# Side-chain replacements in a nanobody directed at a rhodanese-related sulfurtransferase

A proline in the C-terminal loop was the most distinctive residue of the site modelled on the target, a rhodanese-related sulfurtransferase from Bacillota. It lay between a glycine and two valines, near a helix from the other end of the chain. All structures were computer models, and effects on binding were predicted from them rather than measured.

Target sequence: MSLDFISSKEVLKYIQQGDSVVIDIRDRKSYREGHIPGALSMPFDDFDENAPVLSGYGTIILCCERGATSLLLGRRLSRKGLRVLSIGGGMEAWRGPVV

Starting nanobody: QVQLQESGGGLVQAGGSLRLSCAASERTDSIYLMGWFRQGPGKEREFAAAILWDVGVTYYADSVKGRFTISRDNDKNTVYLQMNSLKPDDTAVYYCAARDKETGFRLERPEDYDYWGQGTQVTVSS

Computed backbone of the complex, before any changes:
């Protein structure tokens, strides 16, 4: 089944519920320049699909620059049984706070 | 225009508690986020805490996490900062700040906040 896209406001609701993690798959330079508060840096180029942190949450929310890369990775992770959402439009479309 | 008014500052001994309030002049449906910054003697203004108005998600600077709690009362357009286990290093002018735009912004950057209160002094004695 295809990965679901979610909006900035939906991401914040998932964060409030406490069983989700945002994974920023942009390069580390982009992450350091600004990222969603609480997001973990796991760049696409060296992404470990078996990282233990991925099993620690009910929902994984992927964030890339424009949304396309996170969709591709999200489909791979979903086939492994993980519940994965992607931020529609990536960081370019992000309308919440940045740290 | 939103006007912000802080209250609750004062003198307290180390280990003590204070509760700051910040009232906004208009309904919260024009406010996206409210929070607190502080400026200690000889220091730059720094972020302390913030809350997203509609969803209630909170953020804290590392220096206050676990000791300060931000909360809101939507009916009164007011945010509160409960400050526990106060230390002399918490001595500062505390400023209420608000942002009314739901666009990308830096949470800890004062320049990204649209409205500011006049500040309330908190002094923590040894």
């Amino acid at each position: 089944m295809s990965l679901d896209f979610i909006s900035s406001k939906e991401v914040l609701k998932y964060i409030q519920q406490g069983d989700s993690v945002v994974i920023d798959i942009r390069d580390r330079k982009s992450y350091r320049e600004g990222h969603i508060p609480g997001a973990l840096s796991m760049p696409f180029d060296d992404f470990d699909e078996n990282a233990p942190v991925l099993s620690g949450y009910g929902t994984i929310i992927l964030c890339c620059e424009r949304g396309a890369t996170s969709l591709l990775l999200g489909r791979r992770l979903s086939r492994k049984g993980l519940r994965v959402l992607s931020i529609g439009g990536g960081m370019e479309a992000w309308r919440g706070p940045v740290v | 225009q939103v006007q912000l008014q802080e209250s609750g500052g004062g003198l307290v001994q180390a280990g003590g508690s204070l509760r700051l309030s910040c009232a906004a002049s208009e309904r919260t449906d024009s406010i996206y986020l409210m929070g607190w910054f502080r400026q200690g003697p000889g220091k730059e203004r720094e972020f302390a805490a913030a809350i997203l108005w509609d969803v209630g998600v909170t953020y804290y600077a590392d220096s206050v996490k676990g000791r300060f709690t931000i909360s809101r009362d939507n009916d009164k357009n007011t945010v509160y900062l409960q400050m526990n286990s106060l230390k002399p290093d918490d001595t500062a002018v505390y400023y209420c700040a608000a942002r009314d735009k739901e666009t990308g912004f830096r949470l800890e950057r004062p320049e990204d906040y649209d409205y500011w209160g006049q500040g309330t002094q908190v002094t923590v004695s040894s």

Residues were numbered sequentially along each chain, without an antibody scheme. In the starting binder's CDR2, L52 met target L12, V57 met target Q16, and Y59 rested on target P37 and P97. In CDR3, binder F105, R106 and L107 ran along target G96 to V99. Each step began from the best design up to that point, termed the parent sequence.

## Step 1: L107→G

Binder L107 in CDR3, which lay against target P97 and V99 and shared a main-chain hydrogen bond with V98, was replaced by glycine. Predicted engagement of the target waned, and the parent sequence was kept. The variant could not be placed reliably, so its contacts were unknown. Loss of a nonpolar side chain and added loop flexibility were both plausible causes.

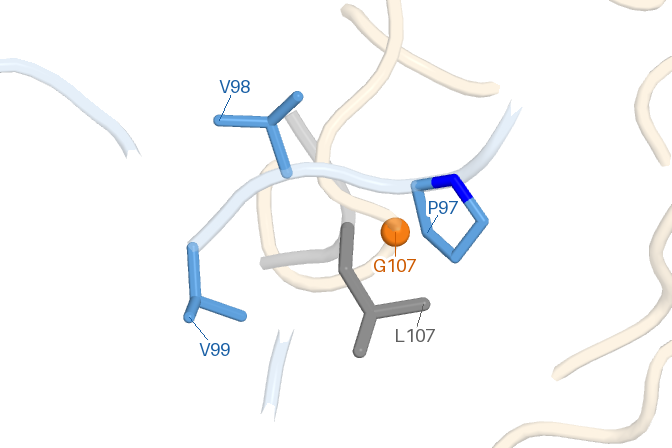
L107→G is shown with the variant superimposed on the parent's pose, the old side chain in gray, the new residue in orange and target P97, V98 and V99 in blue. These views use one predicted model apiece and draw its polar contacts as dashes; the text counts only contacts that most of the models share.

## Step 2: E102→D

Binder E102 in CDR3 only grazed target R95. Given E102→D, the variant was expected to roughly equal the parent sequence in binding, and it was not adopted. Aspartate also grazed R95, while binder V57 gained contact with target I15 and lost its hydrogen bond to Q16. Shortening the side chain while preserving its charge apparently mattered little.

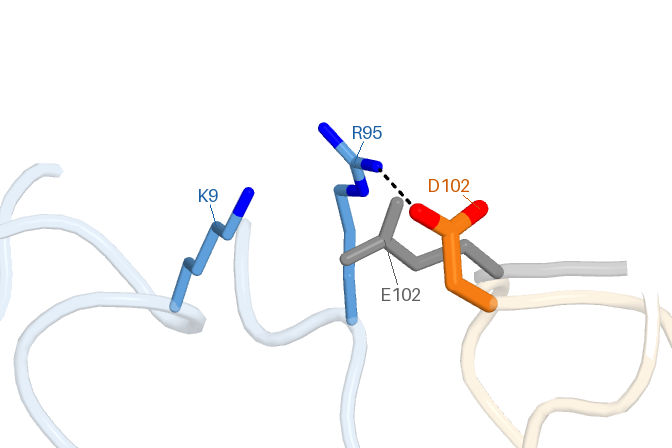
E102→D is shown with target K9 and R95.

## Step 3: L107→I

Isoleucine replaced binder L107, the residue covering target P97 and V99 and bonded to the V98 backbone. When this replacement was made, predicted binding went down, so leucine stayed. No dependable binding arrangement emerged. Because the two isomers are similarly hydrophobic, the result suggested that leucine's shape mattered, with branching next to the backbone being less suitable.

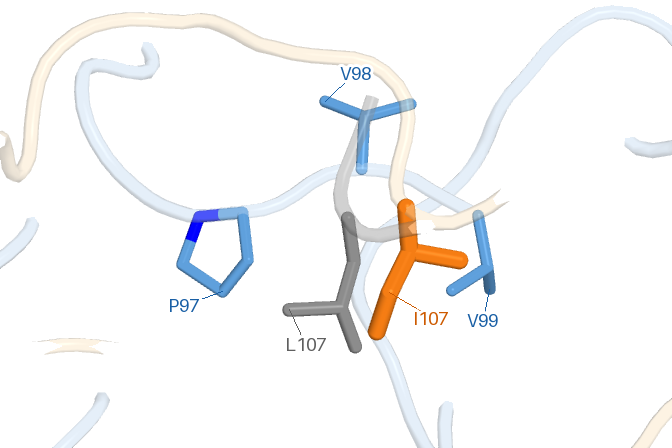
L107→I is shown with target P97, V98 and V99.

## Step 4: V57→L

Binder V57 in CDR2, which touched target Q16 and hydrogen-bonded to it through the binder backbone, was lengthened to leucine. Modelled engagement of the target intensified greatly, and the variant became the parent sequence.

Leucine lacked that hydrogen bond but spanned L12, I15 and Q16 on the target helix. Binder F105 also gained a main-chain hydrogen bond with target G96. The extra reach probably allowed the side chain to cover the helix's nonpolar face, and it may have helped CDR3 settle as well.

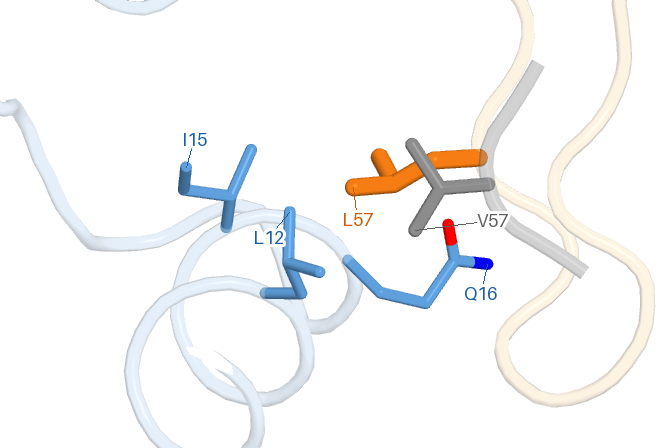
V57→L is shown with target L12, I15 and Q16.

## Step 5: G104→P

Binder G104 in CDR3 made only glancing contact with target W94, R95 and G96. Given G104→P, the variant was expected to fall short of the parent sequence in binding, and it was set aside. Proline rested on R95, but binder F105 lost its hydrogen bond to target G96, and binder L57 no longer met target Q16. Proline's constrained backbone may have disturbed the alignment of the neighboring residues with the target loop.

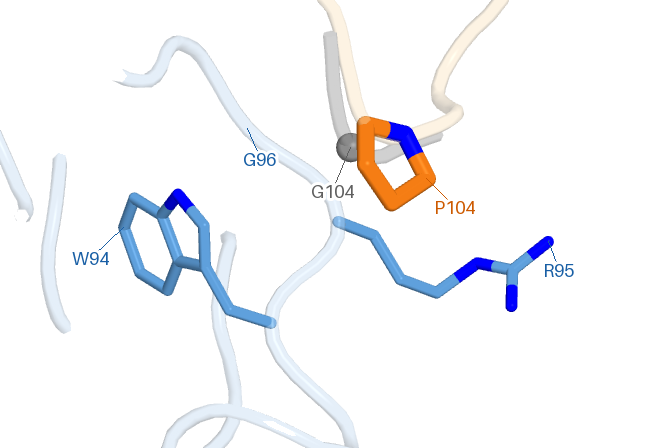
G104→P is shown with target W94, R95 and G96.

## Step 6: L57→T

Binder L57, spanning target L12, I15 and Q16, was changed to threonine. With this replacement, computed binding went down sharply, and leucine was retained. Threonine hydrogen-bonded to the L12 backbone and, through its own backbone, to Q16. The nonpolar contacts disappeared, however, as did the bond between binder F105 and target G96. Hydrogen bonds from a small polar residue seemed a poor substitute for covering this part of the helix.

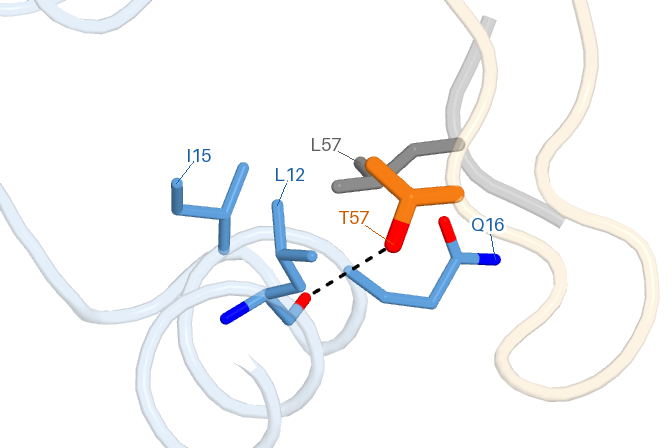
L57→T is shown with target L12, I15 and Q16.

## Step 7: R106→F

Phenylalanine replaced binder R106 in CDR3, which had hydrogen-bonded to the backbone of target E33 and leaned on V98. Engagement of the target was predicted to intensify, and the replacement was carried forward with L57.

The ring gave up the hydrogen bond and lay against target G34, V98 and V99. A surface of glycine and valines probably suited an aromatic group better than a flexible, charged side chain that is costly to remove from water.

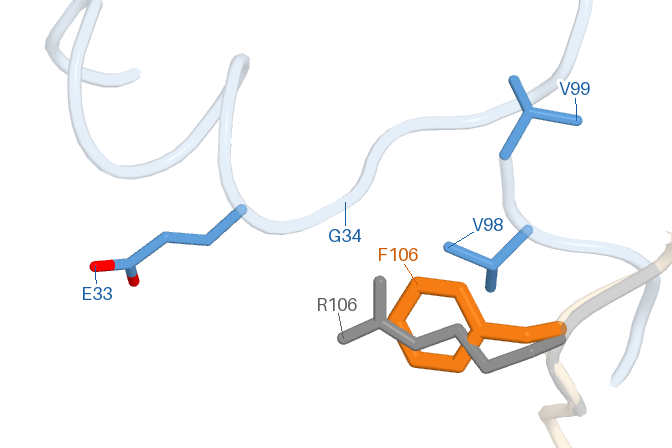
R106→F is shown with target E33, G34, V98 and V99.

## Step 8: L52→D

Binder L52 in CDR2 sat against target L12. Given L52→D, the variant was expected to fall far short of the parent sequence in binding, and it was discarded. Aspartate scarcely reached L12, and binder Y32 lost a hydrogen bond to the backbone of target R95. The likely cost was the exchange of a leucine-to-leucine contact for a charge beside nonpolar surface.

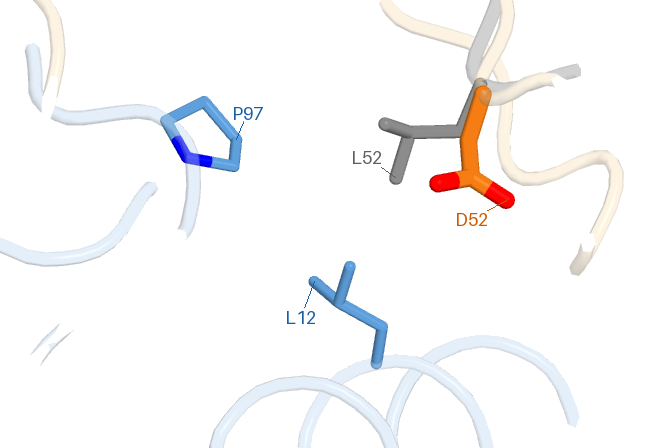
L52→D is shown with target L12 and P97.

## Step 9: D54→E

Binder D54 in CDR2, which had no persistent contact with the target, was extended to glutamate. Predicted binding stayed about where it was, and the parent sequence was unchanged. Glutamate likewise found no lasting partner, consistent with a position outside the interface where either acid could serve.

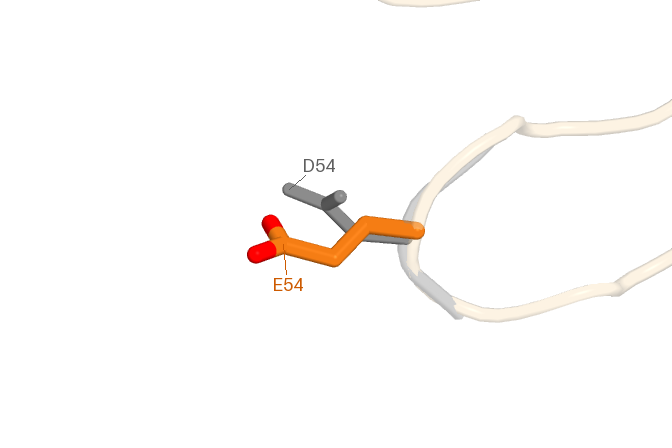
D54→E is shown with no target residue near enough to be drawn.

## Step 10: G104→F

Binder G104, still only brushing target W94, R95 and G96, was replaced by phenylalanine. Computed engagement of the target intensified, and F104 joined L57 and F106 in the parent sequence.

The new ring rested on target V98, and binder T103 gained a main-chain hydrogen bond with target G96. In exchange, binder Y32 lost its bond to target R95, and binder F106 withdrew from target G34 and V99. The gains presumably outweighed these losses. Unlike proline, phenylalanine added nonpolar surface in a way that appeared compatible with backbone pairing.

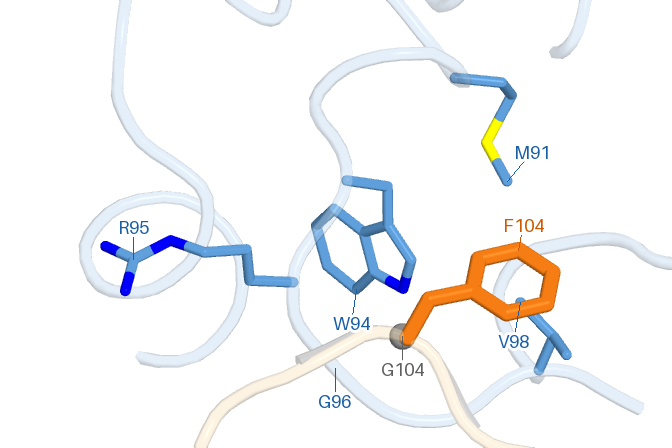
G104→F is shown with target M91, W94, R95, G96 and V98.

## Step 11: Y32→I

Binder Y32 in CDR1 lightly touched target L12, R95, G96 and P97. Given Y32→I, the variant was expected to bind far less well than the parent sequence, so tyrosine stayed. Isoleucine made no lasting target contact. Binder Y59 lost contact with target P97, although binder L57 gained one with target L12.

Tyrosine's faint contacts did not readily explain so large an effect. Its ring may have filled space between the target helix and loop, or supported the surrounding binder loops.

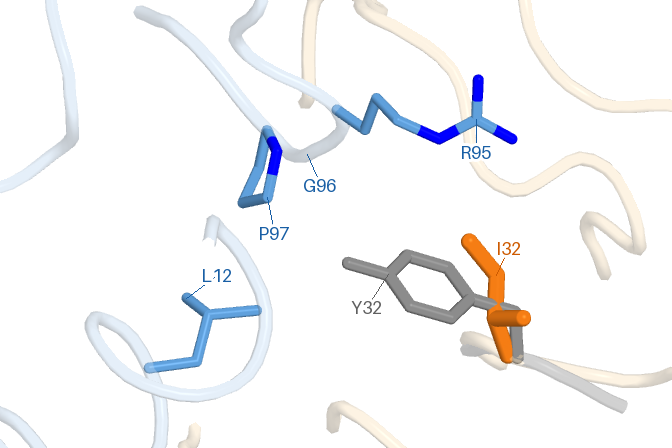
Y32→I is shown with target L12, R95, G96 and P97.

## Step 12: F106→Y

Binder F106, now resting on target V98 alone, was changed to tyrosine. With the hydroxyl added, modelled binding stayed essentially level, and phenylalanine was kept. Tyrosine preserved the V98 contact and hydrogen-bonded to the backbone of target E33, while binder F104 gained contact with target W94. Together with the arginine result, this suggested that the aromatic ring mattered more than a bond to E33.

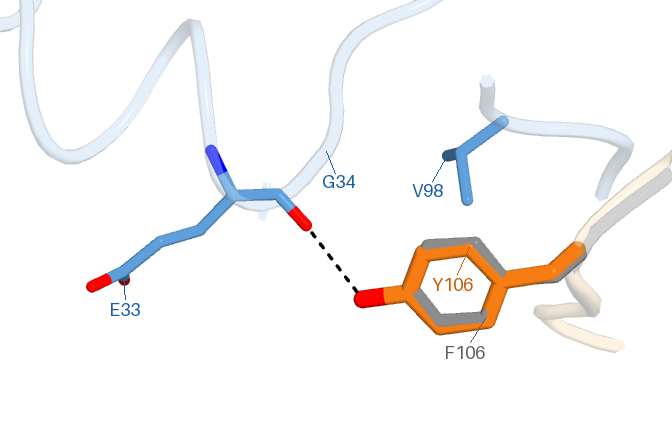
F106→Y is shown with target E33, G34 and V98.

## Step 13: F105→D

Aspartate replaced binder F105 in CDR3, which lay over target G96 and P97 and formed main-chain hydrogen bonds with G96 and V98. Predicted engagement of the target waned steeply, and the variant was dropped. Its position on the target was too uncertain for contacts to be assigned. Aromatic rings often stack well on proline, and a short, charged side chain probably could not fill that role.

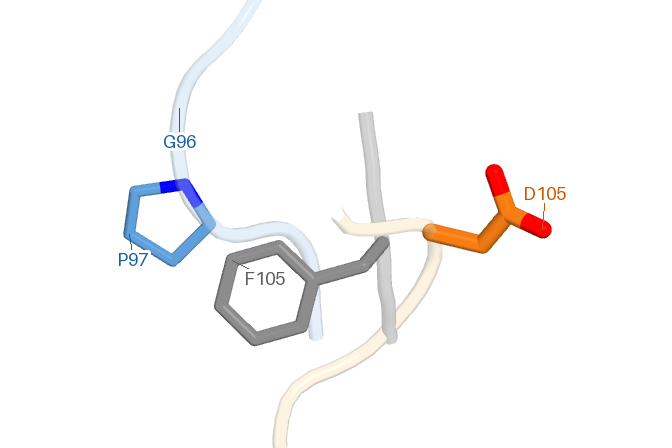
F105→D is shown with target G96 and P97.

## Step 14: V55→F

Binder V55 in CDR2 contacted L12, K13 and Q16 on the target helix. Given V55→F, the variant was expected to approximately match the parent sequence in binding, and valine remained. Phenylalanine touched target K9, L12 and K13, and its backbone hydrogen-bonded to Q16. Binder L57 also gained contact with target L12. The larger ring may have added little because it lay among flexible lysines, which usually remain exposed to solvent.

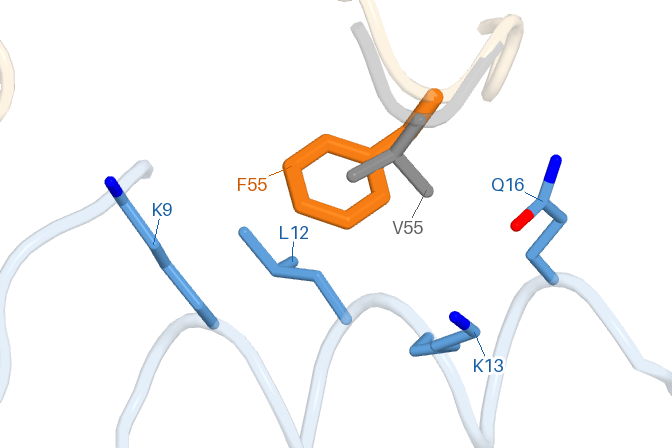
V55→F is shown with target K9, L12, K13 and Q16.

## Step 15: L57→V

Binder L57, which in this parent sequence met target I15 and Q16, was returned to valine. When the reversion was made, predicted binding went down, and leucine was kept. Valine still touched both residues and recovered its backbone hydrogen bond to Q16, but binder V55 lost contact with target L12 and Q16. Leucine therefore seemed to help seat the surrounding CDR2 segment on the helix, even after the changes in CDR3.

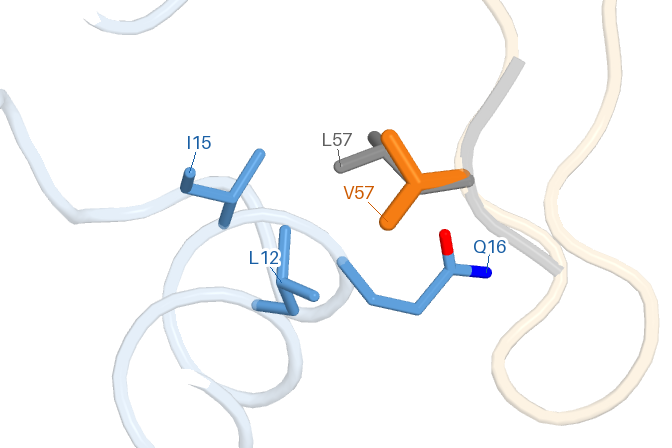
L57→V is shown with target L12, I15 and Q16.

## Step 16: F105→I

Binder F105, the ring covering target G96 and P97, was replaced by isoleucine. Modelled engagement of the target waned greatly, and the parent sequence stood.

Isoleucine retained the main-chain bonds with G96 and V98 but no longer covered G96 and P97. Binder L52, L57 and F104 gained contacts with target P97, L12 and W94, respectively, while binder V55 lost target K13. Backbone pairing and hydrophobicity apparently did not suffice without a broad, flat ring over the glycine and proline.

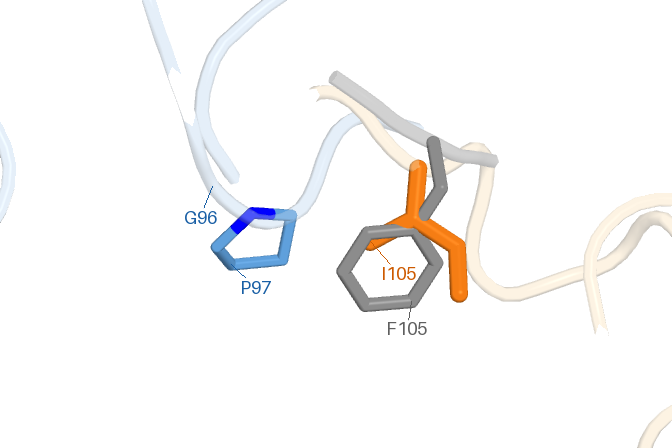
F105→I is shown with target G96 and P97.

## Step 17: E102→W

In this parent sequence, binder E102 formed a salt bridge with target K9. Given E102→W, the variant was expected to fall far below the parent in binding, and it was not adopted. Tryptophan touched target S8, K9, L12 and R95. Binder F104 gained contact with target W94, and binder V55 lost target L12.

The broader contact probably failed to repay the loss of a negative charge near K9 and R95, a reading consistent with the earlier tolerance of aspartate. Crowding by the large ring may also have contributed.

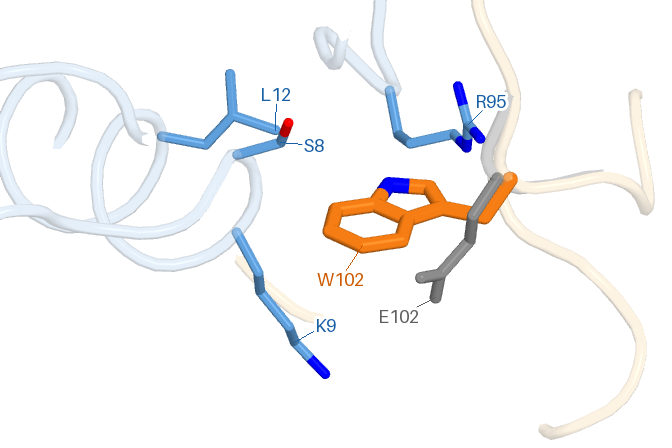
E102→W is shown with target S8, K9, L12 and R95.

## The V57→L + G104→F + R106→F design

The best design overall carried V57→L + G104→F + R106→F. It was predicted to bind far better than the starting nanobody, and its interface was modelled with confidence.

Final sequence: QVQLQESGGGLVQAGGSLRLSCAASERTDSIYLMGWFRQGPGKEREFAAAILWDVGLTYYADSVKGRFTISRDNDKNTVYLQMNSLKPDDTAVYYCAARDKETFFFLERPEDYDYWGQGTQVTVSS

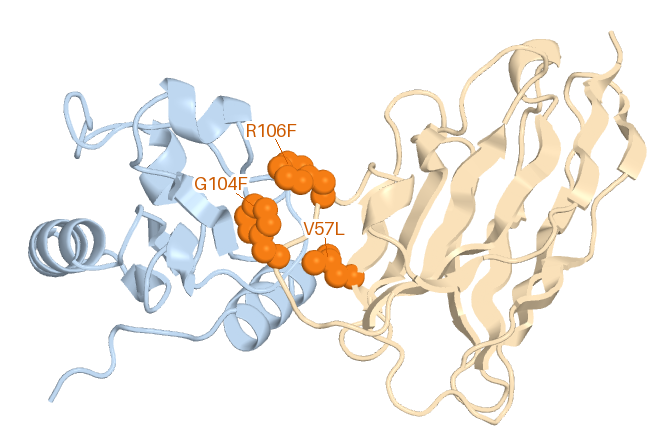
The whole final complex is shown with the target in pale blue, the binder in pale orange and the side chains that differ from the start as orange spheres.

## What the predictions favored

Along the target's C-terminal loop, the predictions favored a CDR3 that paired its backbone with target G96 and V98 through binder T103, F105 and L107 while covering the loop with nonpolar side chains. The preferred binder residues were phenylalanine at 105 over target G96 and P97, leucine at 107 against P97 and V99, and aromatic rings at 104 and 106 beside V98. Either phenylalanine or tyrosine served at 106.

On the target helix, the predictions favored leucines at binder positions 52 and 57, facing target L12, I15 and Q16, whereas binder position 55 accepted valine or phenylalanine. They also favored keeping tyrosine at binder position 32 and an acid at 102, near target K9. Binder Y59 contacted target P37 and P97 but was never varied.

The binder changes to avoid, according to the predictions, were aspartate at 52 or 105, β-branched residues at 32, 57, 105 or 107, proline at 104, glycine at 107 and tryptophan at 102. Hydrogen bonds to target Q16 or E33 brought no evident gain in predicted binding, which appeared to depend more on well-fitted nonpolar side chains and intact backbone pairing.